# Substitutions in a minibinder against a single Cache domain

The target is a single Cache domain-containing protein. The binding site is formed by several of its loops together with neighbouring strands and helices.

Target sequence: MRRTLLLATGLLLAAHTAIASEYATAKDAEAMVTKAISAIKANKQATYDEITAKDPKWVDRDLYPVVYDLQGKVLAHGQNAKQVGKDLIDMKDPDGKLFVKERVDLAQSKGKFWQDYKFTDPVTKKVLPKQMYCEKLEDTVVCAGIYKR

The binder has 64 residues, arranged as two helices and a C-terminal tail.

Starting design: NMEELSEKFLELRKIYLAMVREYRKREKQGKLTPKEKERMFKIIEKVYEKMLKLLEKMGMYPMD

A model of the two together, with the target as the first chain:
Amino acid sequence: MRRTLLLATGLLLAAHTAIASEYATAKDAEAMVTKAISAIKANKQATYDEITAKDPKWVDRDLYPVVYDLQGKVLAHGQNAKQVGKDLIDMKDPDGKLFVKERVDLAQSKGKFWQDYKFTDPVTKKVLPKQMYCEKLEDTVVCAGIYKR
Amino acid sequence: NMEELSEKFLELRKIYLAMVREYRKREKQGKLTPKEKERMFKIIEKVYEKMLKLLEKMGMYPMD
């Protein structure tokens, strides 16, 4: 009975390892946000600039950080520099959810949270559930997101 | 066309993932000088920017 359970456990671990090699995990998202917060505390604007320039230390497969102020303005974006400086408070996901407004509201009420919304996955070209790990830092919120696959 | 753009994106993604894996392997082993790190970063960044350019052409440039 114990040997059979260990073999089944081993197979499950191998399958999860193979999937994780292509995609970032929830643990990776939390680590990315923690790393970003530490760097922002040390040098805020230099870190925003690195993130927006897509420095490889801020890009991990499909994972990158974004930083918003509490009014919904983008301060740094790990993939799309054209978003920096834009007020996205009224942006809706494909289901009509005001996900930027929700993100800012949650930052002020919870401080640390996972946010669920929908977004188009560039790998499958399908609208998939996406979850964003976020932490409030002073008057900002720092996030990194993964698709639910 | 969209199918060709998608195929090119996925091919570049395979290359990108292989390069990131190799960079992490060498960094963990302590086998990268600062100059070698800079060279690998520039190559990885160029491939990643090409992937994002393809996403833009496909109307999938990230806005979140």

Every structure and outcome here is computed, and none comes from a binding measurement. Each trial makes substitutions in the binder and is compared with the best design so far.

## The helix faces and the tail

Problem 1. What does Leu55Phe, in helix 2, do?

Solution. Predicted binding is much weaker. Leu55 rests against target Pro122, whereas the variant cannot be placed reliably. The larger, rigid ring may not fit the space that leucine fills.

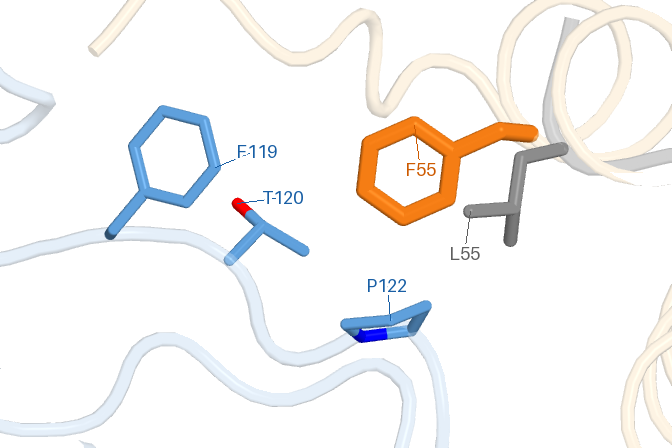
Leu55Phe with target Phe119, Thr120 and Pro122, showing the old side chain in gray, the new one in orange and target residues in blue. Dashes in these pictures mark polar contacts in a single prediction; the description keeps to bonds found in a majority of the models.

Problem 2. How do Phe9Ile and Leu10Tyr in helix 1 fare with Tyr61Arg in the tail?

Solution. The variant scores far below the start. Binder Phe9 and Leu10 cover target Pro122 and Val123, and binder Tyr61 hydrogen-bonds to the target's Gln79 backbone. Reshaping that nonpolar pair may spoil the fit, but no dependable model emerges to show it.

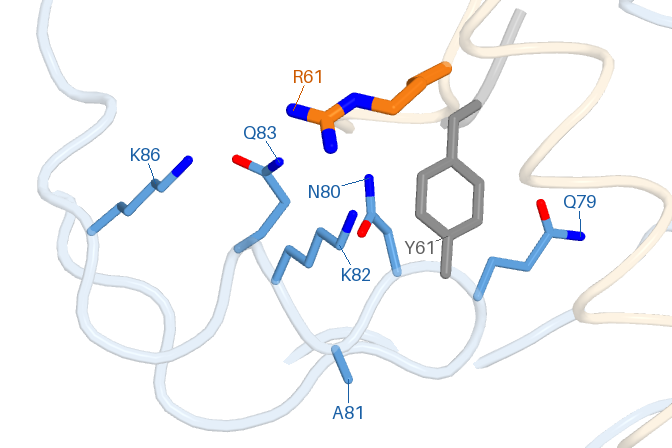
Tyr61Arg with target Gln79, Asn80, Lys82 and Gln83.

Problem 3. What follows from Arg13Ile, Tyr48Ser and Asp64Asn, one in each segment?

Solution. Predicted affinity is far lower, and the binding mode becomes uncertain. Binder Arg13 and Asp64 originally form salt bridges with target Glu22 and Lys130, while binder Tyr48 lies against target Lys54, Val59 and Gln79. Both side-chain charges and the ring disappear together, so their costs cannot be separated.

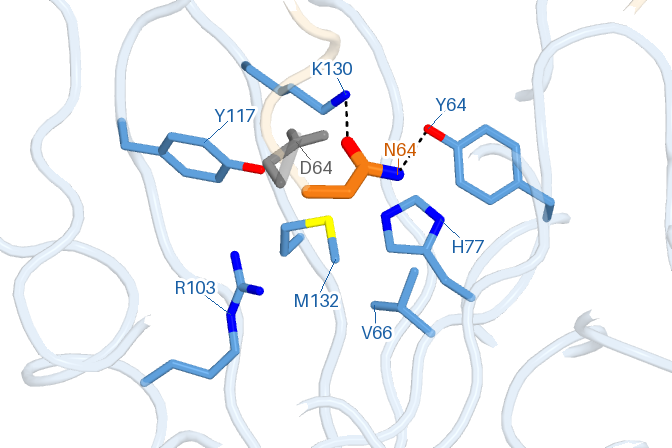
Asp64Asn with target Tyr64, Arg103, Tyr117 and Lys130.

Problem 4. How does Arg24Trp in helix 1 combine with Met60Gln and Asp64Glu in the tail?

Solution. The calculation strongly disfavors the set and settles on no clear arrangement. Tryptophan cannot reproduce the salt bridge from binder Arg24 to target Asp60. Glutamine is more polar than the methionine lying on target Thr120 and Lys125, and glutamate lengthens the terminal acid. Any of these could contribute.

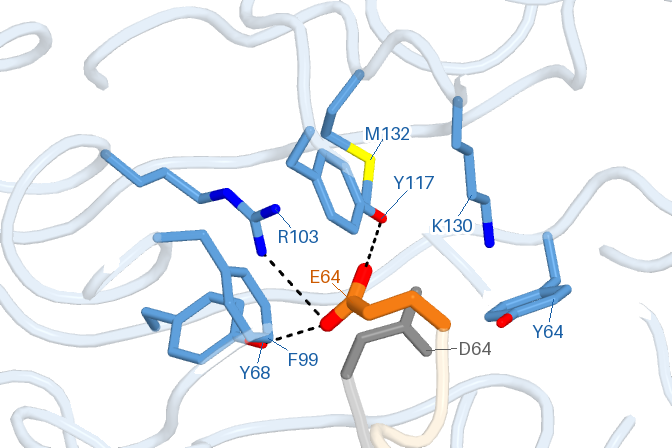
Asp64Glu with target Tyr68, Phe99, Tyr117 and Lys130.

Problem 5. What is the effect of Leu17Tyr and Arg24Glu in helix 1 with Phe41His in helix 2?

Solution. Predicted binding is far weaker, with no trustworthy placement. Binder Leu17 sits against target Glu22 and Arg61, and binder Phe41 against target Pro56. Both replacements are more polar, and the new glutamate might repel target Asp60.

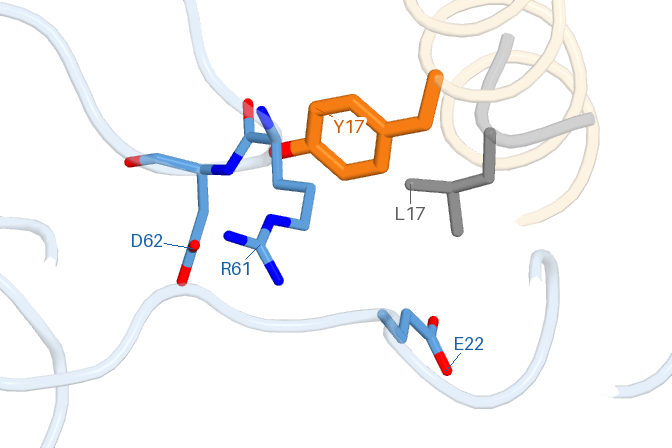
Leu17Tyr with target Glu22, Arg61 and Asp62.

Problem 6. How does the tail respond to Met60Trp and Pro62Thr?

Solution. This pair scores far below the start, and its position is unresolved. Binder Pro62 touches target Gln79 and makes a backbone hydrogen bond to target Asn80. Threonine may loosen the tail, or tryptophan may crowd Met60's place beside target Thr120.

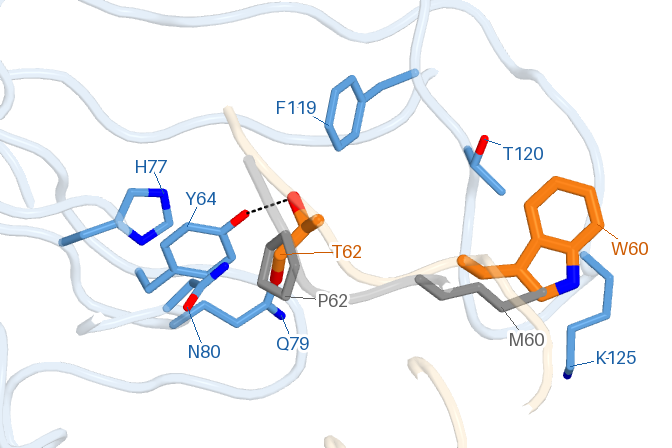
Pro62Thr and Met60Trp with target Gln79, Asn80, Thr120 and Lys125.

## The helices beside target Lys54 to Arg61

Problem 7. What does Tyr48His, in helix 2, change?

Solution. Predicted affinity is higher, and this becomes the best design so far. Histidine keeps tyrosine's contact with target Lys54 and its hydrogen bond to target Gln79, but leaves target Val59. Binder Tyr16 moves from target Arg61 onto Val59, binder Val20 reaches target Pro56 and Val59, and binder Arg24 loses its salt bridge. The smaller ring plausibly lets helix 1 settle onto this nonpolar patch.

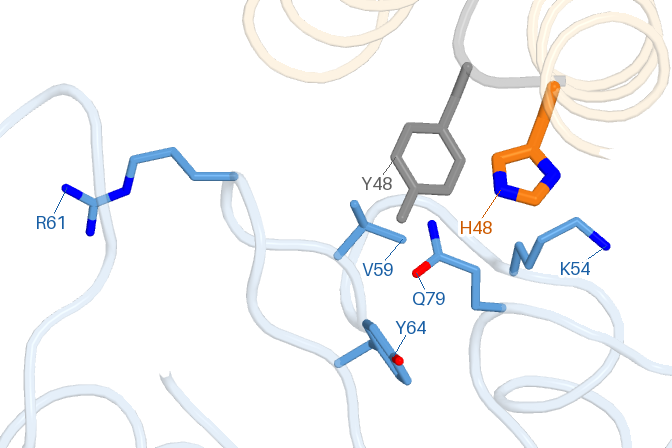
Tyr48His with target Lys54, Val59 and Gln79.

Problem 8. What happens with Tyr16Leu, in helix 1?

Solution. Predicted binding is much weaker. Tyr16 covers target Val59, but leucine makes no consistent contact, and binder Val20 and Arg24 also come away from target Pro56. The ring's reach probably helps seat this stretch of helix.

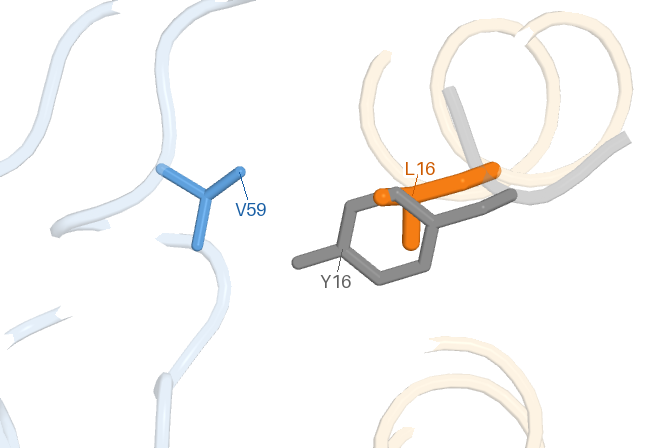
Tyr16Leu with target Val59.

Problem 9. How do Leu17Ile, Tyr23His and Arg24Lys, all in helix 1, fare?

Solution. They score above the best design so far and are carried forward. Binder residue 17 still touches target Arg61, residues 23 and 24 still touch target Pro56, and lysine preserves arginine's hydrogen bonds to the target's Pro56 and Val59 backbone. Position 24 no longer crowds the like charge of target Lys35, and binder Arg13 gains a salt bridge to target Asp62. Better charge pairing may explain the gain, although binder Arg21 now approaches target Arg61, and no single substitution can be credited.

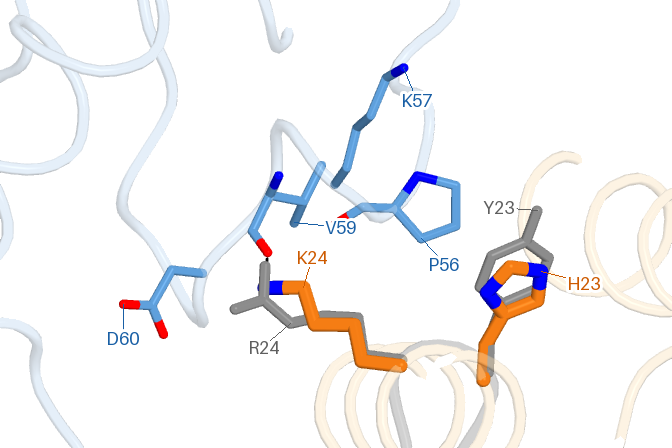
Arg24Lys and Tyr23His with target Pro56, Lys57, Val59 and Asp60.

## The tail and its supporting helices

Problem 10. What do Met60Ile and Asp64Phe do in the tail?

Solution. Predicted affinity is far lower, and no convincing complex forms in the model. Binder Asp64 sits among target Phe99, Tyr117 and Phe119, hydrogen-bonding to Tyr117 and pairing with target Lys130. Phenylalanine's side chain can make neither polar interaction, though the branched isoleucine at position 60 may also matter.

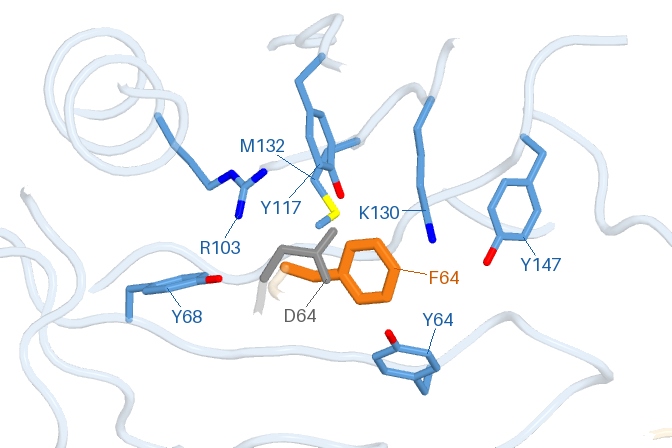
Asp64Phe with target Tyr68, Arg103, Tyr117 and Lys130.

Problem 11. What comes of Lys24Ile, Tyr61Ser and Asp64Val?

Solution. The calculation heavily disfavors them and leaves the placement in doubt. Isoleucine cannot donate lysine's hydrogen bonds to the target backbone, serine removes the ring beside target Asn80, and valine offers target Lys130 no side-chain charge. Their individual effects are unknown.

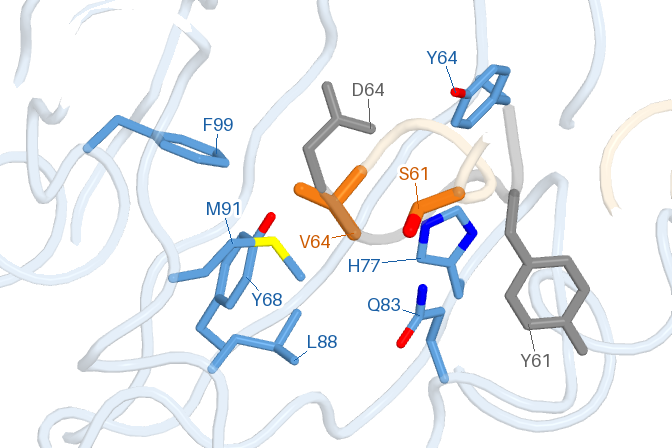
Asp64Val and Tyr61Ser with target Tyr64, Tyr68, His77 and Phe99.

Problem 12. What does Tyr61Pro do on its own?

Solution. Predicted binding is essentially unchanged, and the substitution is not kept. Tyrosine's contact and hydrogen bond with target Asn80 give way to proline's contacts with target Phe119 and Thr120. Binder Glu56 gains a salt bridge to target Lys82, while helix 1 loosens from target Lys125. The exchanges appear to balance, suggesting that this tyrosine is dispensable.

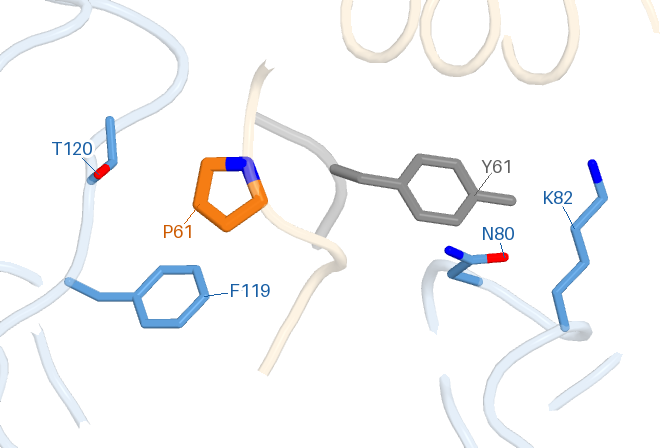
Tyr61Pro with target Asn80, Lys82, Phe119 and Thr120.

Problem 13. How does Arg13Val fare alongside Asp64Phe?

Solution. The pair scores far below the best design so far. Binder Arg13 bridges target Glu22 and Asp62, and binder Asp64 pairs with target Lys130. Removing charges at both sites is a plausible cause, but the variant's own structure is too uncertain to read.

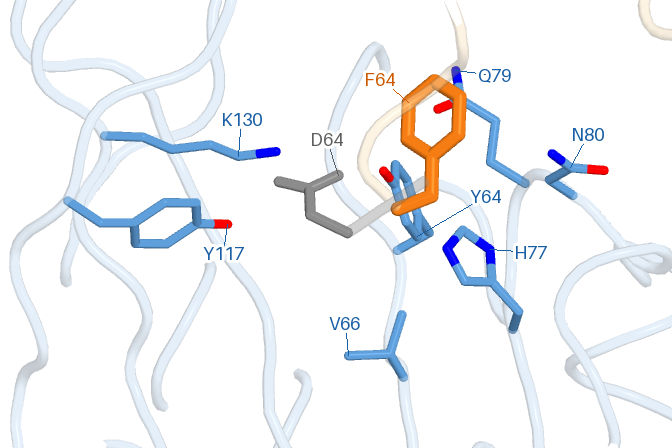
Asp64Phe, with the variant laid onto the earlier design's pose, beside target Tyr64, His77, Tyr117 and Lys130.

Problem 14. What is the effect of Pro62Ala and Met63Gly?

Solution. Predicted binding is much weaker. Binder Pro62 nestles against target Gln79 and Asn80, and binder Met63 against target Gln83 and Met91. Their replacements only graze the surface and lose the backbone hydrogen bonds to Asn80 and Gln83. A smaller, more flexible tail probably fills the site poorly.

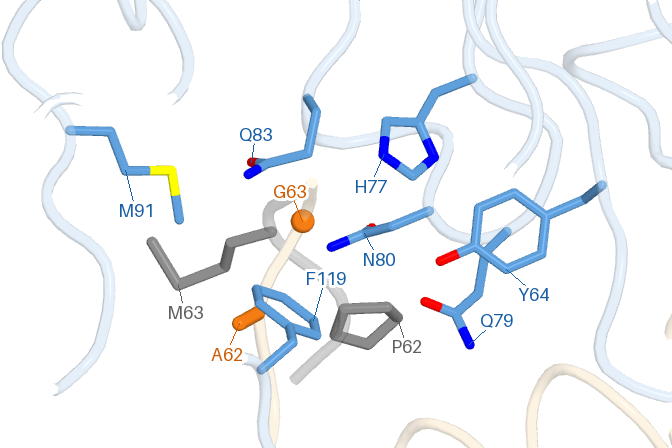
Met63Gly and Pro62Ala with target Gln79, Asn80, Gln83 and Met91.

Problem 15. What follows from Phe41His with Asp64Met?

Solution. Predicted affinity is far lower. Histidine keeps phenylalanine's contacts with target Ala53 and Pro56 and adds a hydrogen bond to the Ala53 backbone, but leaves target Lys54 and Asp55. Methionine loses aspartate's salt bridge and aromatic contacts, making just a backbone hydrogen bond to target Tyr117. The terminal loss looks more serious, though neither change is tested alone.

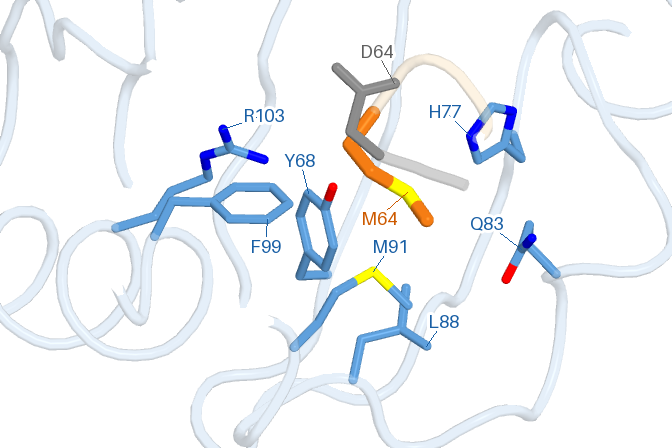
Asp64Met with target Tyr68, His77, Phe99 and Arg103.

Problem 16. How does the tail take Met63Asp and Asp64Glu?

Solution. The variant scores below the best design so far. Glutamate keeps the aromatic contacts and the bonds to target Tyr117 and Lys130, while its backbone bond moves from target Tyr68 to His77. Binder Asp63 retains the backbone bond to target Gln83 but packs only against target Met91. The preserved terminal acid may limit the damage, while a charge beside Met91 probably costs something.

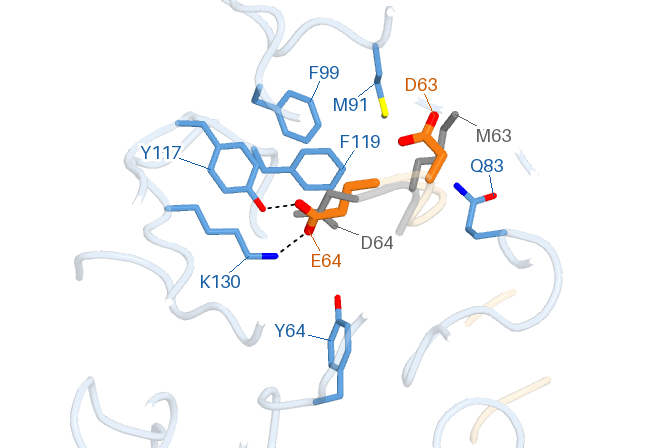
Asp64Glu and Met63Asp with target Gln83, Met91, Tyr117 and Lys130.

Problem 17. What do Glu45Asp in helix 2 and Tyr61Leu in the tail do?

Solution. Predicted binding is stronger, and both are carried forward. Binder Glu45 only brushes target Ala53, whereas aspartate forms a salt bridge with target Lys54. Leucine gives up tyrosine's hydrogen bond to target Asn80 and only skims the surface. The new salt bridge is the likelier explanation, but the pair is tested only together.

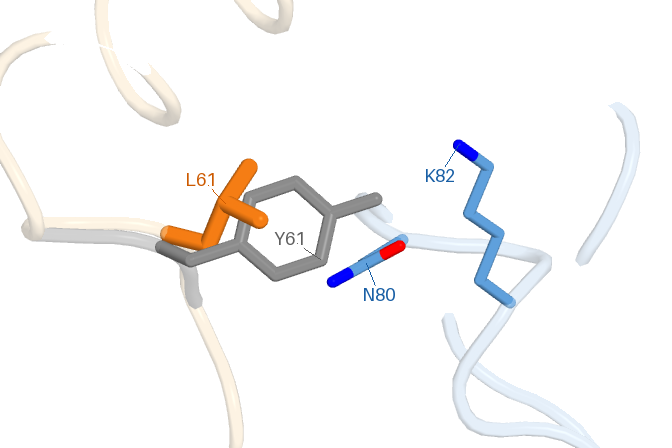
Tyr61Leu with target Asn80 and Lys82.

Problem 18. How do Arg13Trp, Met63Ala and Asp64Asn fare?

Solution. The calculation strongly disfavors them. Tryptophan touches target Glu22 but loses arginine's salt bridges, and alanine leaves target Gln83 while touching target Met91 and Phe99. Asparagine hydrogen-bonds to target Tyr64, Gln79 and Lys130, yet loses aspartate's salt bridge and contacts with target Phe99, Tyr117 and Phe119. Neutral contacts apparently do not make up for the combined losses.

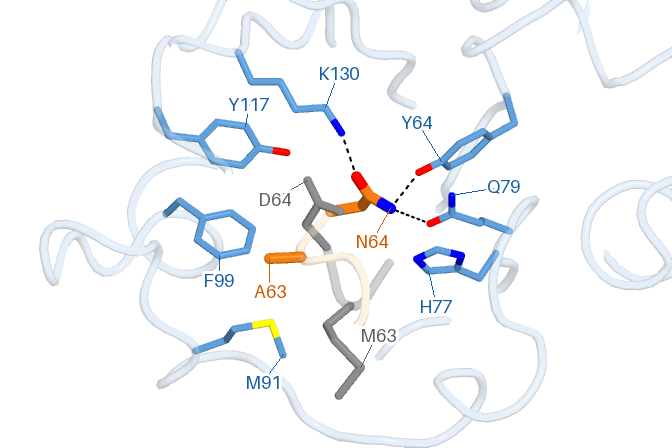
Asp64Asn and Met63Ala with target Tyr64, Gln79, Met91 and Lys130.

## The whole interface

The best design overall comes from trial 17 and carries Leu17Ile, Tyr23His, Arg24Lys, Glu45Asp, Tyr48His and Tyr61Leu. It scores far above the start, and its interface is predicted with confidence.

Final design: NMEELSEKFLELRKIYIAMVREHKKREKQGKLTPKEKERMFKIIDKVHEKMLKLLEKMGMLPMD

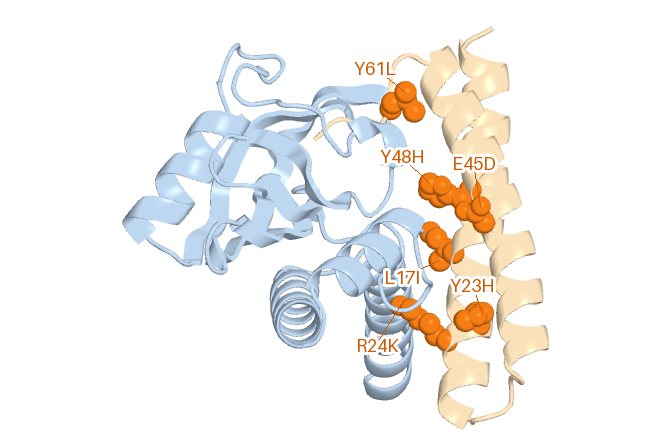
The final complex, with the target in pale blue, the binder in pale orange and side chains that differ from the start as orange spheres.

In the binder's tail, the predictions favor Pro62 against target Gln79, Met63 against target Met91, and Asp64 reaching target Tyr117 and Lys130. Every variant that replaces Asp64 is disfavored, though each carries other substitutions. Binder position 61 is more permissive, accommodating tyrosine, proline or leucine.

On the helices, they favor a ring at position 16 and valine at 20 over target Val59, with the compact His48 between target Lys54 and Gln79. Binder Phe41 and His23 cover target Pro56, and binder Lys24 bonds to the nearby target backbone. Binder Phe9, Leu10, Leu55 and Met60 supply nonpolar cover for target Pro122 and Val123. Charges are best kept complementary, with binder Arg13 facing target Glu22 and Asp62, and binder Asp45 and Glu49 facing target Lys54.

The clearest things to avoid are phenylalanine at binder position 55, leucine at 16, and shrinking 62 and 63 together. Combinations that remove the charge at 13 or 64 are also consistently predicted to bind much more weakly.